# Mutating an antibody Fv against a Bacillaceae group-specific protein

Our target was a group-specific protein from Bacillaceae, possibly one domain of it: MNTMKKIIKKLFFSDLEKFSQSLGYSTWNELMDNSFHIFIIPPDAEWFATQLPNKNWAVWNDEGQPPFEYKEFVKWAEAIRYLRDIFEKNGSPEENWEPEGFEQNDDCYSQEPDKNKRIED

The starting Fv, numbered sequentially along each chain, was: VH: EVQLVQSGAEVKKPGASVKVSCKASGYSFAIKKIHWVRQAPGQGLEWIGGIDPLEGETKYRRKFQGRVTMTADTSTSTVYMELSSLRSEDTAVYYCTRLLSPRSGSGVGYWGQGTLVTVSS VL: DVQVTQSPSSLSASVGDRVTITCRSSQSKDDEFGTKRMSWYLHKPGKAPQLLIYGASKRASGVPDRFSGSGSGTDFTLTISSLQPEDFATYYCLQFHEGEGTFGQGTKVEIK

Every structure and outcome here came from a computer prediction, not from a laboratory measurement.

## Heavy-chain G105->S and light-chain R37->Y

The starting Fv was our first template. Heavy-chain G105 had no lasting target contact, while light-chain R37 lay against target I119 and hydrogen-bonded to its backbone. In this binder, G105->S with R37->Y sharply reduced predicted binding.

No reliable complex emerged. Losing arginine's hydrogen bond or glycine's flexibility could have been responsible.

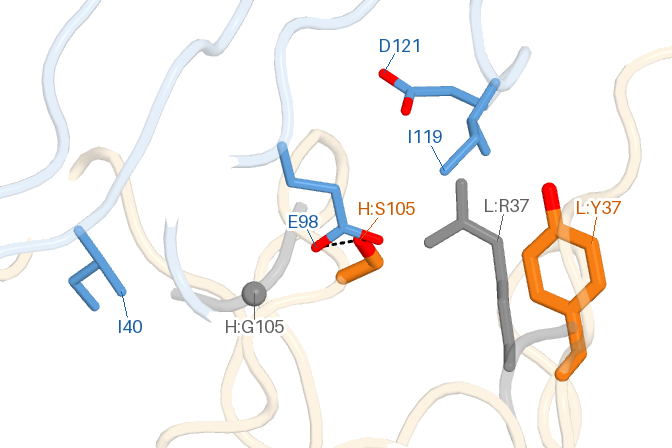
Light-chain R37->Y and heavy-chain G105->S, with old side chains gray, new ones orange, and target I40, E98, I119 and D121 blue. These views use one predicted model apiece and draw its polar contacts as dashes; only those that persist from model to model count as bonds in the text.

## Light-chain F33->I and Y54->K

Light-chain F33 rested on target I119, and light-chain Y54, in the framework, grazed target N96 and E98. With F33->I and Y54->K, predicted binding paralleled the template's.

The isoleucine met target K117 and I119, and the lysine formed a salt bridge with target E98. Other contacts came and went, perhaps cancelling out. The template stayed.

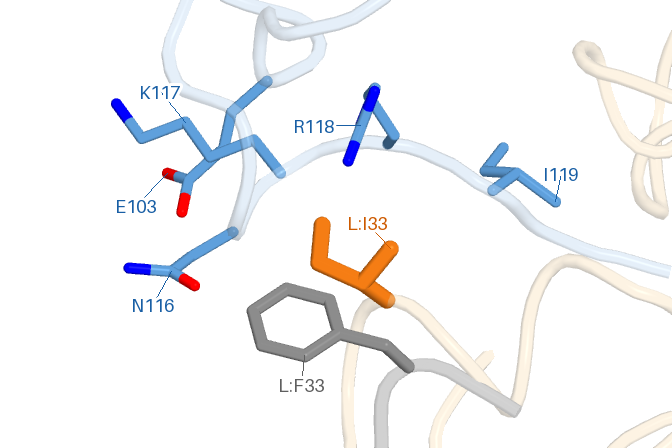
Light-chain F33->I near target K117, R118 and I119, with the old binder overlaid on the new pose.

## Heavy-chain P102->I and light-chain A60->Y

Heavy-chain P102, in CDR-H3, only brushed target D121, and light-chain A60 had no steady partner. The variant with P102->I and A60->Y was predicted to associate far more readily, and it became the template.

The isoleucine nestled against target W28, M32, F48 and D62, and its backbone hydrogen-bonded to target E46. The tyrosine merely skimmed target P43. Proline restricts a loop and lacks a backbone NH, so its removal plausibly helped, although neither mutation was tested alone.

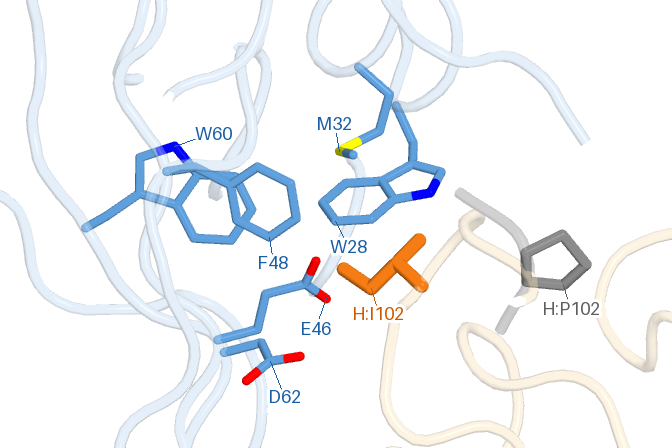
Heavy-chain P102->I among target W28, M32, E46, F48 and D62, with the old binder overlaid on the new pose.

## Heavy-chain L54->V and R103->T

Heavy-chain L54 leaned on target F13. Heavy-chain R103 hydrogen-bonded to the target backbone at M32 and S35 and paired with target E100, despite lying against the target's positive R118. Together, L54->V and R103->T greatly weakened predicted binding.

The complex could not be modelled with confidence. A short, neutral threonine probably could not replace arginine's reach and charge, though the smaller valine may also have hurt.

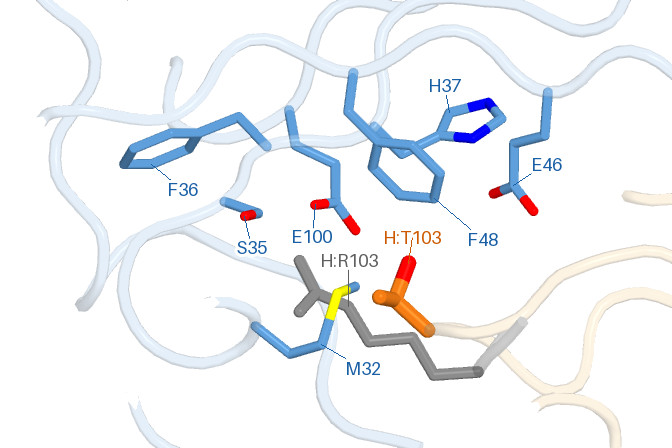
Heavy-chain R103->T with target M32, S35, H37 and E100.

## Heavy-chain L54->Y and R103->K

The same leucine by target F13 and arginine by target E100 now underwent L54->Y and R103->K. This design's computed binding roughly matched the template's, and it was not carried forward.

Lysine kept the salt bridge and the bond to target S35. Tyrosine spread across target F13, L16, W28 and N29 and hydrogen-bonded to target E17. A long positive side chain seemed sufficient at heavy-chain 103, unless the tyrosine masked a loss.

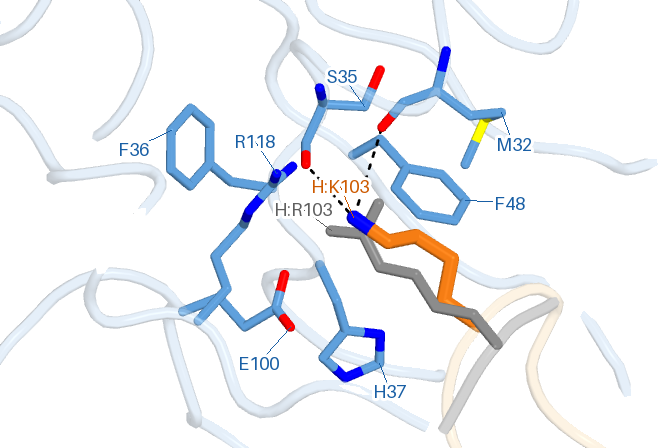
Heavy-chain R103->K with target M32, S35, E100 and R118.

## Heavy-chain L100->I and I102->A

Heavy-chain L100 touched target I40, and heavy-chain I102 covered the hydrophobic patch around target W28. With L100->I and I102->A, the Fv was expected to associate about as readily as the template, which remained in place.

The new isoleucine still met target I40. Alanine gave up the hydrophobic packing but kept the backbone bond to target E46. That suggested the earlier gain owed more to removing proline than to adding bulk.

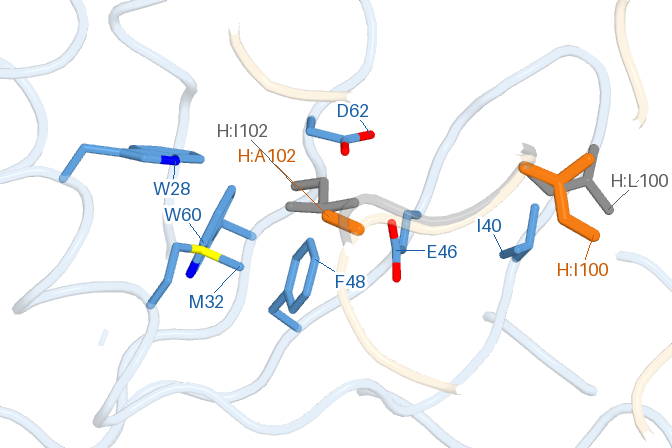
Heavy-chain I102->A and L100->I with target W28, M32, I40, E46 and F48.

## Heavy-chain Y27->H and light-chain R37->Q

Heavy-chain Y27 made a backbone hydrogen bond to target Q65. In this template, light-chain R37 bonded to the backbone of target E120 and paired with target D121. Here, Y27->H with R37->Q cut predicted binding severely.

Histidine preserved the backbone bond and reached target E63, but glutamine lost hold of the target, and some heavy-chain contacts with target D44 and W28 vanished. Both replacements of light-chain R37 had accompanied large losses, suggesting that it anchored the target's acidic tail.

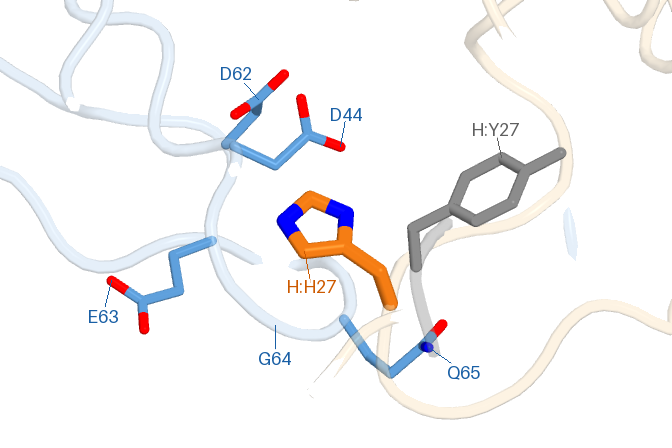
Heavy-chain Y27->H beside target D44, E63 and Q65.

## Heavy-chain S101->E and light-chain K58->Y

Heavy-chain S101 hydrogen-bonded to target E46, while light-chain K58 lay along target N96 and formed a salt bridge with target E98. In predicted binding, the design with S101->E and K58->Y fell far below the template.

There was no trustworthy structure to inspect. Charge offered a likely reason, since one mutation put an acid beside an acid and the other removed a favorable positive charge.

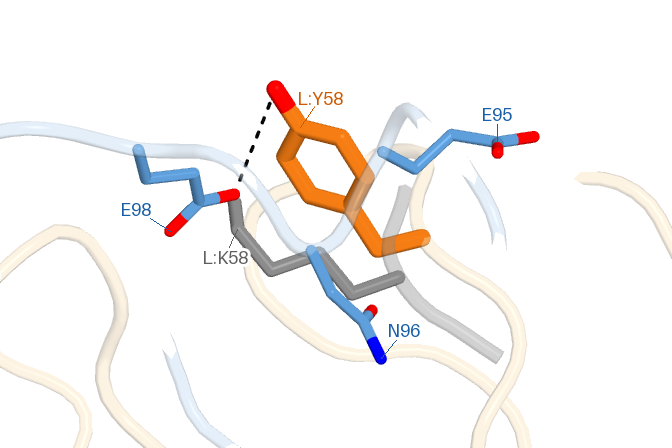
Light-chain K58->Y with target E95, N96 and E98.

## Heavy-chain K33->N and S104->K

Heavy-chain K33 and S104 each just reached target D121. The variant with K33->N and S104->K was predicted to associate less readily than the template.

Asparagine made no lasting contact, and the new lysine only grazed that aspartate. Target D44 lost a hydrogen bond from heavy-chain Y110 but gained a salt bridge with heavy-chain K32. These shifts did not clearly explain the decline.

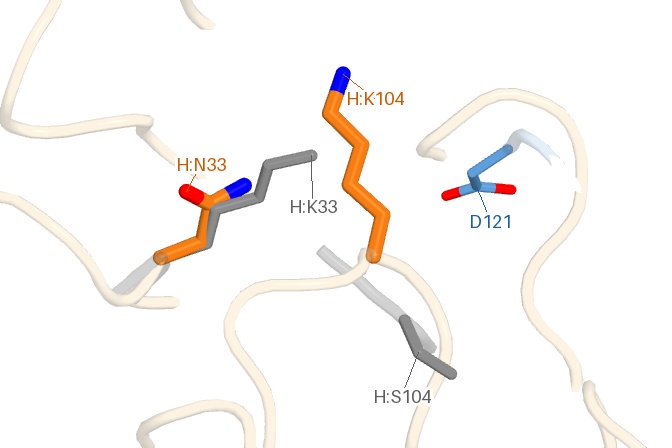
Heavy-chain S104->K and K33->N near target D121.

## Heavy-chain L54->F and light-chain F33->L

Heavy-chain L54 sat against target F13, and light-chain F33 against target I119. In this Fv, L54->F with F33->L lowered computed binding.

Yet the phenylalanine extended to target L16 and W28, and the leucine still touched target I119. The contacts alone gave no reason for the drop.

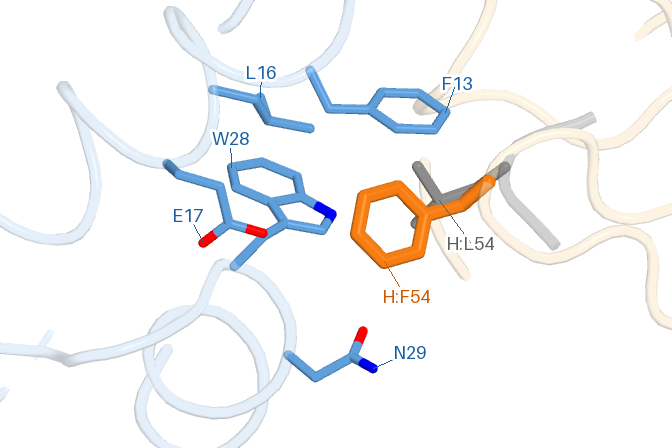
Heavy-chain L54->F with target F13, L16, E17, W28 and N29.

## Heavy-chain L54->F and S104->A

Heavy-chain L54->F, beside target F13, was next paired with S104->A, at the serine that skimmed target D121. This design underperformed the template in predicted binding.

Phenylalanine again added contact with target L16 and W28, and alanine settled against target D121. Suspicion fell on the shared phenylalanine, but it was never isolated, and the design with tyrosine there had held level, so size alone seemed a poor explanation.

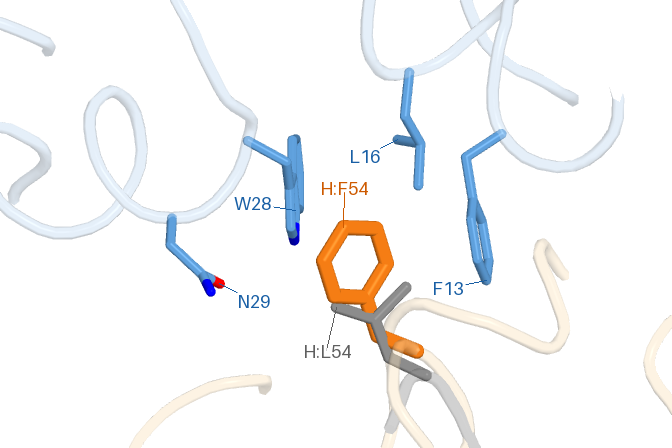
Heavy-chain L54->F with target F13, L16, W28 and N29.

## Heavy-chain A30->L and light-chain S57->F

Heavy-chain A30, in CDR-H1, had no regular partner, and light-chain S57, in CDR-L2, brushed target E95. With A30->L and S57->F, the Fv was predicted to associate more readily and became the template.

Leucine reached target F12 and L16, and phenylalanine lay against target E98. Heavy-chain framework residues D73 and T74 also gained contact with target K5 and K9. The larger side chains probably filled unused space, though their contributions could not be separated.

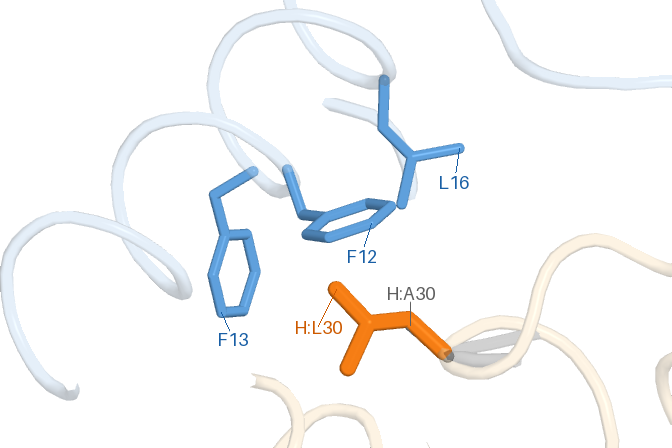
Heavy-chain A30->L beside target F12, F13 and L16.

## Heavy-chain Y110->F and light-chain R59->K

Heavy-chain Y110 hydrogen-bonded to target D44 and the backbone of target P43. Light-chain R59 touched target P93, paired with target E95 and made a backbone bond to target N96. Y110->F with R59->K left predicted binding essentially unaltered, and the template stood.

Phenylalanine still rested on target D44, and lysine kept both polar interactions. The tyrosine hydroxyl therefore looked dispensable, and either positive residue seemed adequate.

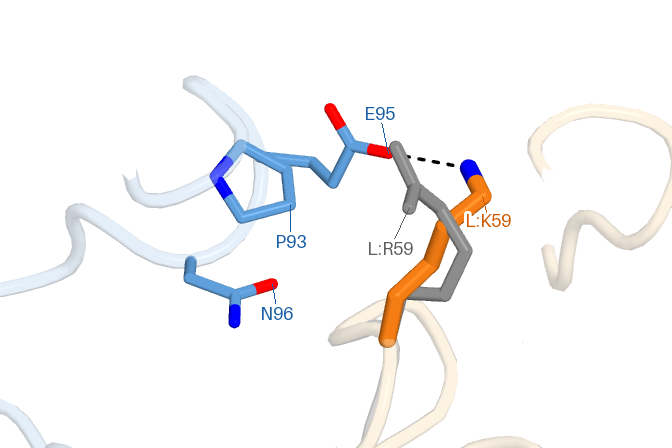
Light-chain R59->K with target P93, E95 and N96.

## Light-chain K58->L and R59->M

Light-chain K58 and R59 formed salt bridges with target E98 and E95, respectively. With K58->L and R59->M, modelled binding fell short of the template's.

Leucine lay against target E95 and N96, while methionine scarcely reached target P93 and N96. Both salt bridges were gone, and hydrophobic contact apparently could not replace them on this acidic surface.

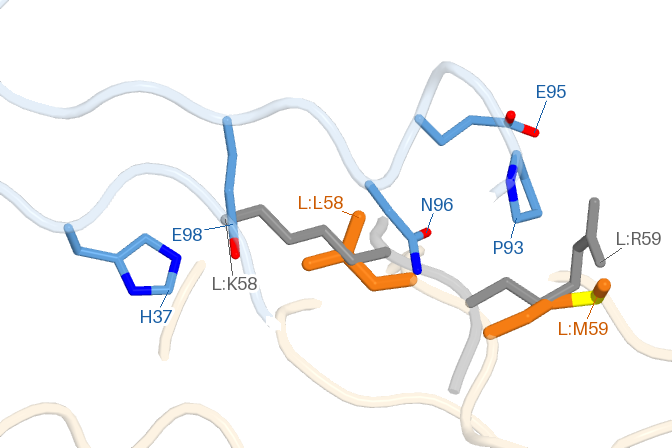
Light-chain K58->L and R59->M with target P93, E95, N96 and E98.

## Heavy-chain A30->L and P102->I with light-chain S57->F and A60->Y

The best design carried these four mutations. Its interface was modelled with confidence, and its predicted binding was far better than the starting Fv's.

Its sequence was: VH: EVQLVQSGAEVKKPGASVKVSCKASGYSFLIKKIHWVRQAPGQGLEWIGGIDPLEGETKYRRKFQGRVTMTADTSTSTVYMELSSLRSEDTAVYYCTRLLSIRSGSGVGYWGQGTLVTVSS VL: DVQVTQSPSSLSASVGDRVTITCRSSQSKDDEFGTKRMSWYLHKPGKAPQLLIYGAFKRYSGVPDRFSGSGSGTDFTLTISSLQPEDFATYYCLQFHEGEGTFGQGTKVEIK

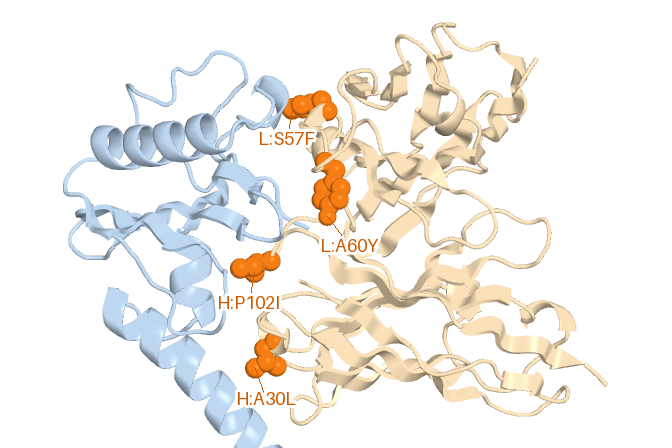
The whole final complex, with the target pale blue, the binder pale orange and the side chains that differ from the start as orange spheres.

So what did this target want? The predictions favored long, positive side chains facing its acids: heavy-chain 103 at target E100, light-chain 58 and 59 at target E98 and E95, and light-chain R37 at the target's tail. Heavy-chain K32 and R98 also paired with acids but were never varied.

They also favored a non-proline residue at heavy-chain 102, with a backbone able to bond to target E46, and an aliphatic residue at heavy-chain 100. Larger hydrophobic residues at heavy-chain 30 and light-chain 57 were favored as a pair.

Because mutations always came in pairs, the warnings were tentative. The predictions argued against neutralizing the positive anchors, placing an acid at heavy-chain 101, replacing heavy-chain S104, or choosing phenylalanine at heavy-chain 54 merely for its extra contacts.